Biochemist: Let's begin with the surface the binder covers. The target is a DUF2147 domain-containing protein from Spirosoma pollinicola, with this sequence: MSHTSDMAQPSILAKINPDEVIGTWVSEGQDSKMEIYKSGNTYCDRLLAGWGNKLYEKDGKTLKKDTKNPDNKLRNRPLLNMEFITDLRYEGGEYTGCNLYVAQLGRTVSCKMKFNQRTLVMRAYVGFPLLGMIKKWTRVI
The binder is a 64-residue minibinder, and its starting sequence is: DEEDEEDEELEESAKEAAEIIRALAEAWGSPKVQKLFLIDKDGNEYRFDRVSDESFEKALKILQ

Structure prediction before any mutation:
């Protein structure tokens, strides 16, 4: 029963305008919030002041800094409003080719995103074989 | 013996990947609502309900 149609039928993936990714998004656990916007020919994010202290030190007022960045000149910049996801391109029904910066290590990983109905599903991964995580986001109204 | 060097190289690479993904999950939210996934060399995908020490141990075992 589960294999009802697999040939030549329009997908329910329908009519995603690539610009639908633009907006403010909150993670499923409500522990992260980001804004996605268009930057030239691609999309990128900025991580907003969020839930859980990931952008602030324990005092709740001092902004965490990008201290592990490979470039010494960037190490004093605050994490708040940084672009953590860059070069997101819409291809073949999903957003691919993006880079996701992991500030805690000063490292960058690959990422992809796609819509599942109203949910933005992000996959961030490294390696081959691939190891990664799945994080879901919903739009802030 | 010669396999020991390849095993050490693969194990080190997998541990480095796990370190990176764990740091990302901790930075961006609660690991208990995020899922870990693995795609092996044959293209099979494995998903784990949450990012945890247990999930990483299971994933690394599959890679070996």
What does the covered surface look like?

Structural biologist: It is mostly a sheet. Target strands carry Leu100, Val102 and the run from Met122 to Lys135, with loops around Lys54, Phe84, Gln104 and Pro129 at the edges. Much of it is greasy, with basic residues such as Arg107 and Arg123 among the hydrophobic ones. The binder lays its first helix across this surface and pairs its first strand with the target strand through Leu130, Gly132 and Ile134. Structures and binding effects alike are computed, taken from a prediction model's scoring of the interface, not measured.

Biochemist: The starting design is the first reference. Take Ile21→Val plus Gln34→Phe, one substitution in the first helix and one in the loop before the first strand. What happens?

Structural biologist: The variant ranks lower, so the reference stays. Ile21 lies against the target's Tyr125, Val126, Leu131 and Gly132; the smaller Val21 keeps only Leu131 and Gly132. Phe34 touches Met133 and Lys135, just as Gln34 does. The lost coverage by residue 21 may explain the drop, though the two changes come together.

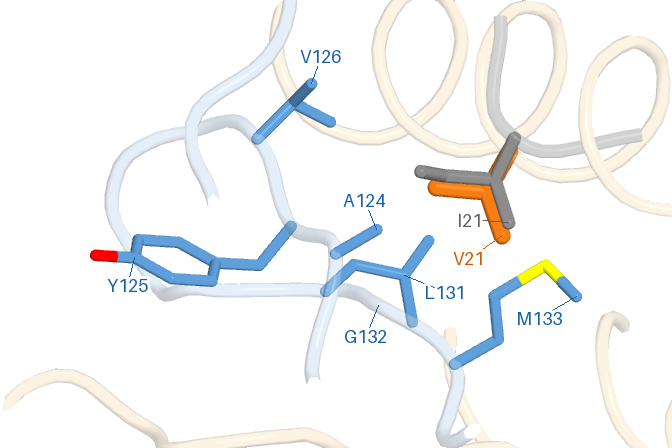
Ile21→Val, with the old side chain in gray, the new one in orange and target residues in blue, including Tyr125, Val126 and Leu131. These views use one predicted model apiece and draw its polar contacts as dashes; some don't hold up in repeat predictions, and the text doesn't count them.

Biochemist: Next is Leu24→Val plus Lys41→Gln, in the first helix and in the turn after the first strand.

Structural biologist: It scores level with the reference, which is kept. Leu24 sits against the target's Leu100, Val102 and Met133, and Val24 holds all of these and adds Val109. Gln41 rests on Phe128, where Lys41 makes only slight contact with Phe128 and Pro129. Presumably either aliphatic side chain satisfies the greasy patch under residue 24.

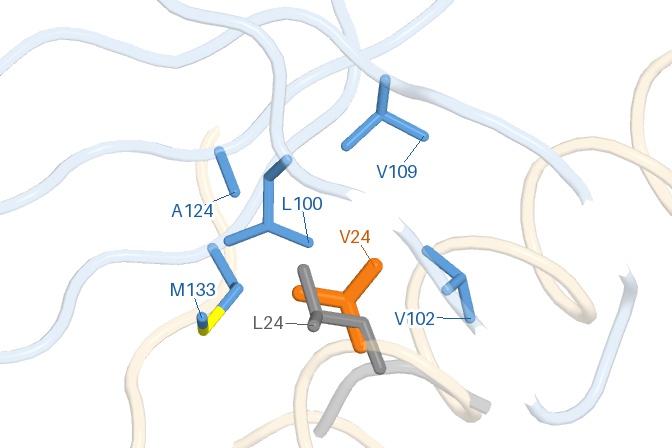
Leu24→Val beside target residues Leu100, Val102, Val109 and Met133.

Biochemist: Now two acidic residues of the first helix change: Glu16→Leu plus Glu19→Gln.

Structural biologist: There is no real change in predicted binding, and the reference stands. Glu16 forms a salt bridge with the target's Arg107, which Leu16 only grazes. Residue 19 touches Leu105 lightly in both versions. Ile20 now leans on Arg107, which might make up for some of the lost charge pairing.

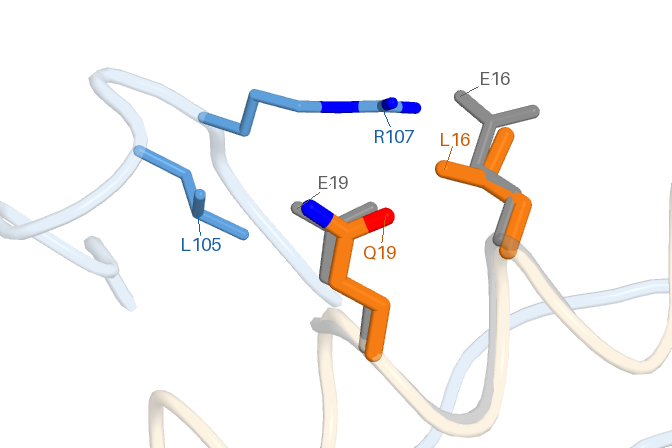
Glu16→Leu and Glu19→Gln near target residues Leu105 and Arg107.

Biochemist: What about a single substitution in the first strand, Leu36→Gln?

Structural biologist: It is predicted to bind more weakly, so the reference is unchanged. Both Leu36 and Gln36 lie against the target's Leu131, but Gln brings a polar group to a hydrophobic neighbor, a likely cost. Ile21 also loses Tyr125. New contacts from Leu10, Ala17 and Leu38 to the target don't rescue the score.

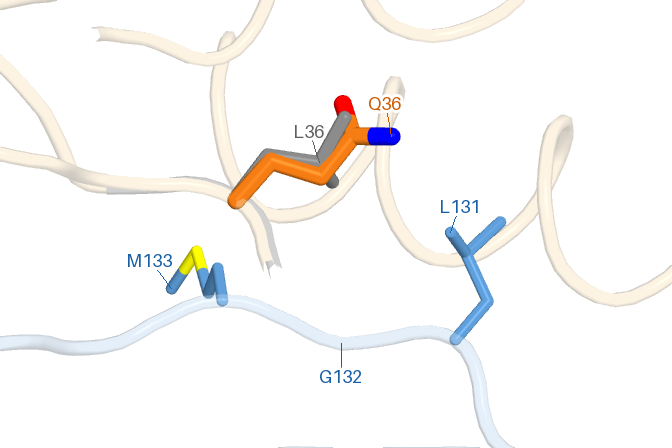
Leu36→Gln with target residues Leu131, Gly132 and Met133.

Biochemist: The same position can stay hydrophobic: Leu36→Ile, together with Arg47→Ile in the second strand.

Structural biologist: This one ties with the reference, which is retained. Ile36 makes light contact with the target's Leu131, Gly132 and Met133. Arg47 rests on Ile134 but sits near Arg123, a like charge; Ile47 removes that clash of charge while only brushing Ile134. That relief may offset the looser contacts, but the pair can't be separated.

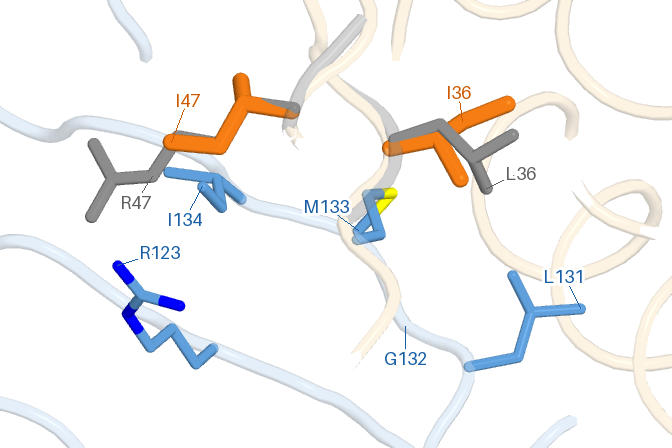
Leu36→Ile and Arg47→Ile near target residues Arg123, Leu131 and Ile134.

Biochemist: Phe37→Met plus Asp40→Lys alters both ends of a short stretch of the first strand. How does it fare?

Structural biologist: It is far inferior by the score, and the reference remains. Phe37 spreads over the target's Arg123, Tyr125, Gly132, Met133 and Ile134, while its backbone pairs with Gly132. Asp40 has only a slight contact with Pro129. The variant has no reliably predicted placement, so its new contacts can't be read. Loss of the broad aromatic ring is a plausible cause, but Lys40 shares the blame.

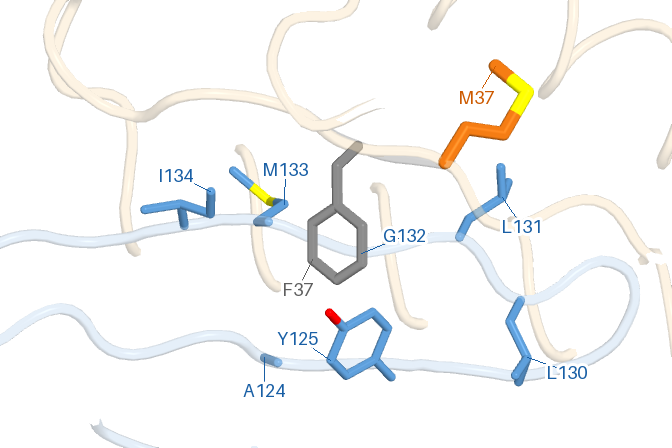
Phe37→Met with target residues Tyr125, Gly132, Met133 and Ile134.

Biochemist: Then Ile21→Ser plus Leu36→Tyr, one in the helix and one in the strand.

Structural biologist: Predicted binding is severely impaired, and the reference doesn't move. In it, Ile21 covers Tyr125, Val126, Leu131 and Gly132 of the target, and Leu36 also meets Leu131. The variant gives no trustworthy interface to compare. Small, polar Ser21 is a poor match for that greasy surface, though Tyr36 may contribute as well.

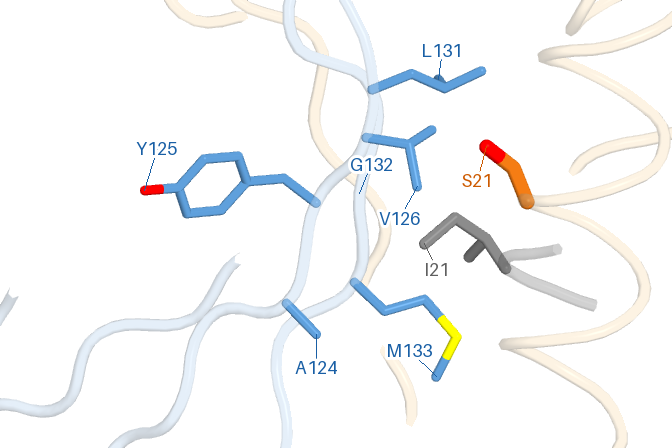
Ile21→Ser beside target residues Tyr125, Val126 and Leu131.

Biochemist: A smaller step: Glu26→Asp, late in the first helix, with the charge kept.

Structural biologist: The score hardly shifts, and the reference is kept. The backbone of Glu26 hydrogen-bonds to the target's Lys54, whereas Asp26 has no lasting contact with the target. Losing that bond apparently costs little in the model.

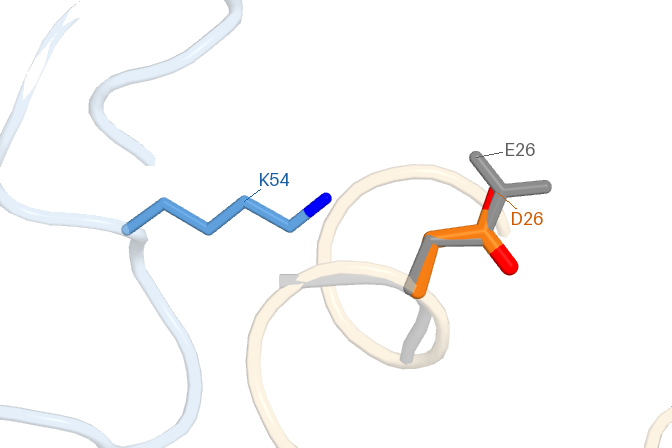
Glu26→Asp near target residue Lys54.

Biochemist: Position 26 again, now without the charge: Glu26→Ala, plus Lys35→Arg in the first strand.

Structural biologist: It comes out even with the reference, which carries on. Ala26 keeps the backbone hydrogen bond to Lys54, and Arg35 keeps the backbone pairing with the target's Ile134. Those bonds don't rely on the side chains, which fits the flat result. Elsewhere, Trp28 loses Ile85 and Val33 settles against Glu28, both on the target.

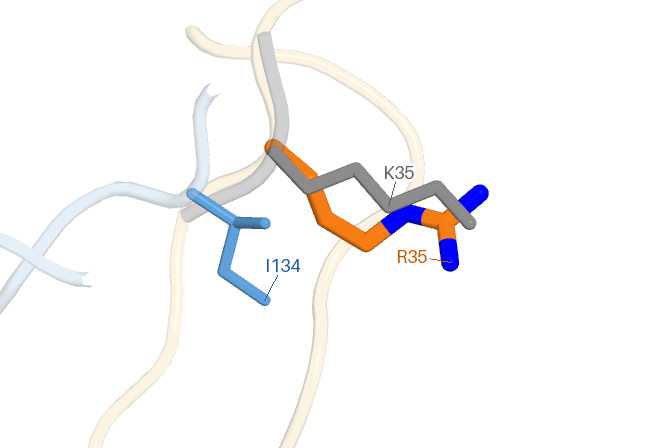
Lys35→Arg beside target residue Ile134.

Biochemist: Consider Ala27→Phe plus Val33→Asn, near the end of the first helix and in the loop that follows.

Structural biologist: This variant ranks higher and becomes the new reference. Ala27 reaches only the target's Gln104; Phe27 covers Leu47, Lys54, Leu79, Phe84 and Gln104. Asn33 hydrogen-bonds to Asp31, where Val33 merely grazes Glu28, Gly29 and Asp31. The larger hydrophobic surface at 27 probably helps, but Asn33 arrives with it. The gain comes even though Glu26 loses its bond to Lys54.

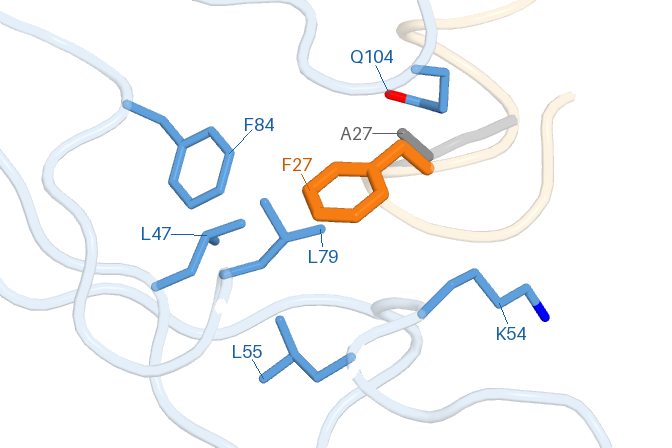
Ala27→Phe with target residues Leu47, Lys54, Leu79, Phe84 and Gln104.

Biochemist: With Phe27 and Asn33 in place, try Leu24→Trp plus Arg47→Phe, two aromatics on different elements.

Structural biologist: The variant ranks far lower, so the reference holds. Trp24 keeps Leu24's contacts with Leu100, Val102 and Met133 and adds the target's Met122 and Lys135. Phe47 still touches Ile134. The contact lists don't explain so large a fall; crowding by the bulky Trp is one possibility.

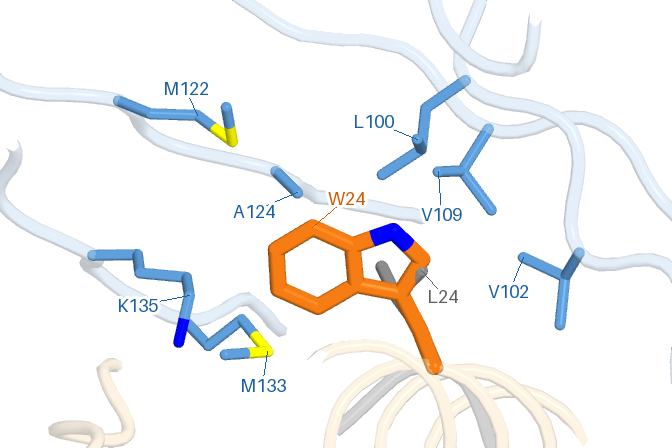
Leu24→Trp among target residues Leu100, Val102, Met122 and Met133.

Biochemist: And Ala25→Pro, alone, in the middle of the helix's binding stretch?

Structural biologist: It is predicted to bind much more weakly, and the reference is retained. Ala25 itself makes only a slight contact with the target's Met133. Proline tends to break helices, which likely disturbs its neighbors: Ala23 loses a backbone hydrogen bond to Gln104, Phe27 loses Lys54 and Trp28 loses Met34.

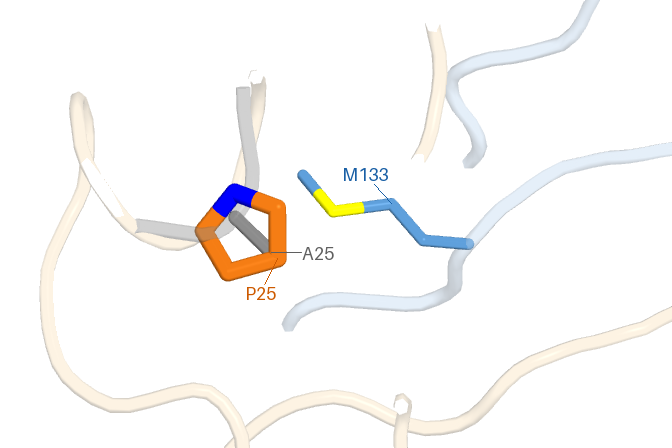
Ala25→Pro near target residue Met133.

Biochemist: Two more helix positions: Ala14→Met plus Trp28→Leu.

Structural biologist: Predicted binding improves, and this is the new reference. Met14 lies on the target's Leu131, which Ala14 only brushes. Trp28 touches a wide set including Leu47, Leu100, Met122 and Trp137; Leu28 keeps just Leu47 and Lys135, with backbone hydrogen bonds to Ser32 and Lys135. The salt bridge from Glu16 to Arg107 also disappears. The extra hydrophobic contact at 14 may help, but the contacts don't show why losing Trp28 is tolerated.

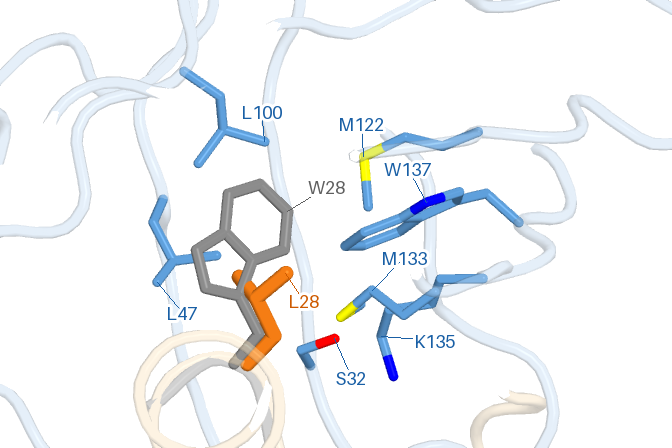
Trp28→Leu with target residues Ser32, Leu47, Leu100, Met122 and Lys135.

Biochemist: On that background, Ser30→Lys places a positive charge in the loop after the helix.

Structural biologist: It is a draw, so the reference stays. Residue 30 holds a backbone hydrogen bond to the target's Asp31 in both versions, and Lys30 also rests on Trp51. That added contact brings no predicted benefit.

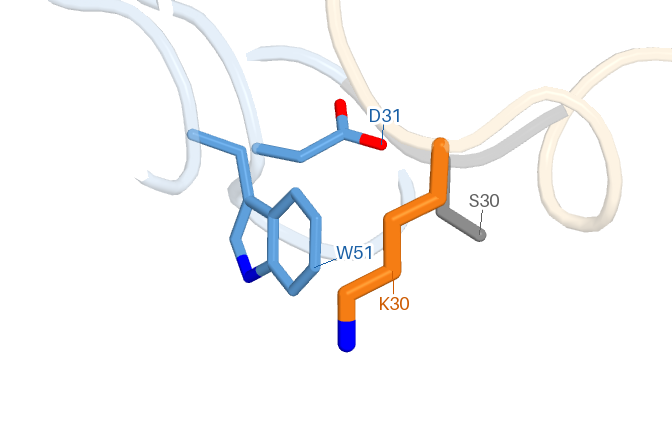
Ser30→Lys with target residues Asp31 and Trp51.

Biochemist: Next, Ala17→Tyr on its own, in the first helix.

Structural biologist: It is superior by the score and takes over as the reference. Ala17 meets only the target's Leu131; Tyr17 reaches Val126, Gly127 and Leu131. Leu10 also gains Pro129, and the salt bridge between Glu16 and Arg107 returns. As the only substitution, Tyr17 earns the credit, probably through its larger aromatic surface.

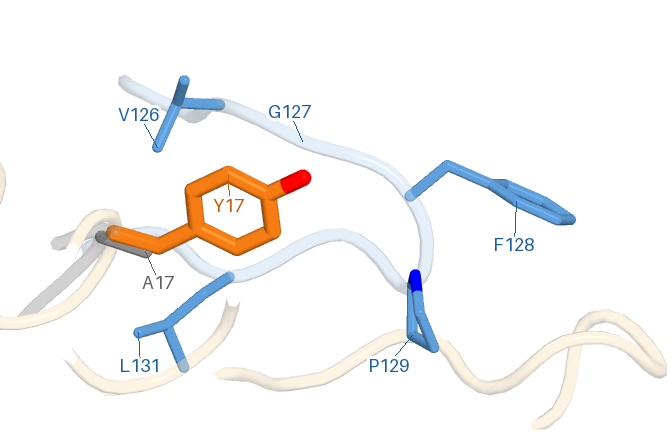
Ala17→Tyr over target residues Val126, Gly127 and Leu131.

Biochemist: Position 28 returns with Leu28→Gln, plus Ala59→Leu in the second helix.

Structural biologist: The pair is predicted to impair binding, leaving the reference as it is. Gln28 keeps the backbone bond to Ser32 but loses the one to Lys135, and now touches Leu47. Leu59 brushes the target's Leu131 no more firmly than Ala59 does. Ile21 also loses Met133, and Phe37 loses Tyr125. A polar side chain at 28 may suit this spot poorly, though Leu59 isn't ruled out.

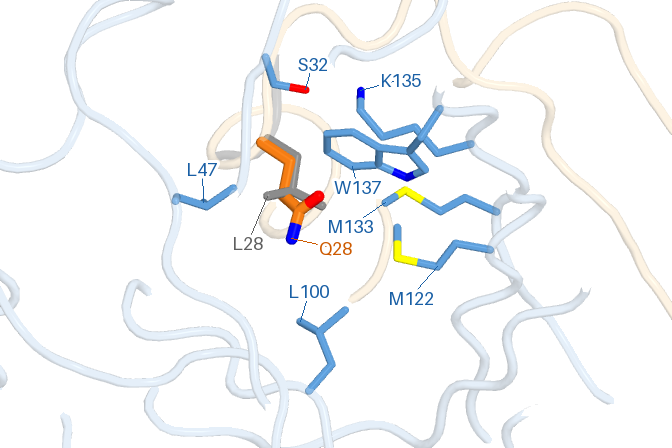
Leu28→Gln near target residues Ser32, Leu47, Met133 and Lys135.

Biochemist: Lastly, Lys41→Pro plus Arg47→His, in the turn and in the second strand.

Structural biologist: It performs on a par with the reference, which is kept. Pro41 rests on the target's Phe128 and Pro129 just as Lys41 does. His47 touches Arg123 and Ile134 only lightly. Neither edge position seems to demand a particular side chain here.

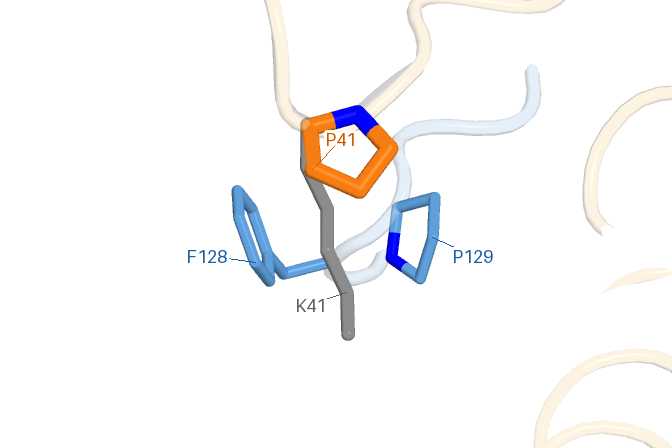
Lys41→Pro beside target residues Phe128 and Pro129.

Biochemist: So which design finishes on top?

Structural biologist: The one with Met14, Tyr17, Phe27, Leu28 and Asn33. It ranks far above the starting design, and its modelled interface is confident, though real binding remains unknown. Its sequence is: DEEDEEDEELEESMKEYAEIIRALAEFLGSPKNQKLFLIDKDGNEYRFDRVSDESFEKALKILQ

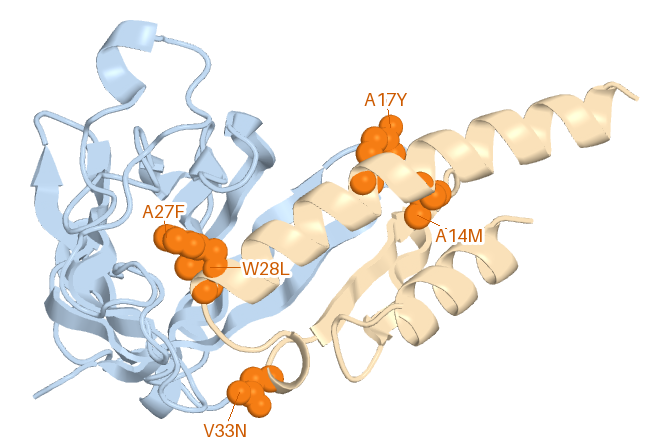
The whole final complex, with the target in pale blue, the binder in pale orange and the side chains that differ from the start as orange spheres.

Biochemist: What, then, does this target want from a binder?

Structural biologist: The predictions favor a greasy helix face backed by a paired strand. Residue 17 has the clearest lesson: a large aromatic over Val126, Gly127 and Leu131 beats alanine. Phe27 and Met14 point the same way, toward filling hydrophobic surface, but each arrives with a partner.

At 21, the full size of Ile looks preferable to Val or Ser, and at 37 Phe looks better than Met, again with partners involved. Position 24 accepts Leu or Val, while Trp appears in a variant that fails badly, so more bulk isn't always better. Position 36 favors an aliphatic side chain: Gln alone is worse, and Ile is tolerated. Leu at 28 does well in its pairing, and Gln there does not.

The polar edges seem more forgiving. The Glu16 salt bridge and the Glu26 backbone bond can each be lost without a clear predicted penalty, and positions 30 and 41 tolerate change. Arg47 can become Ile or His at no visible cost. What to avoid is proline at 25, within the helix, and polar side chains facing the hydrophobic center around Leu131.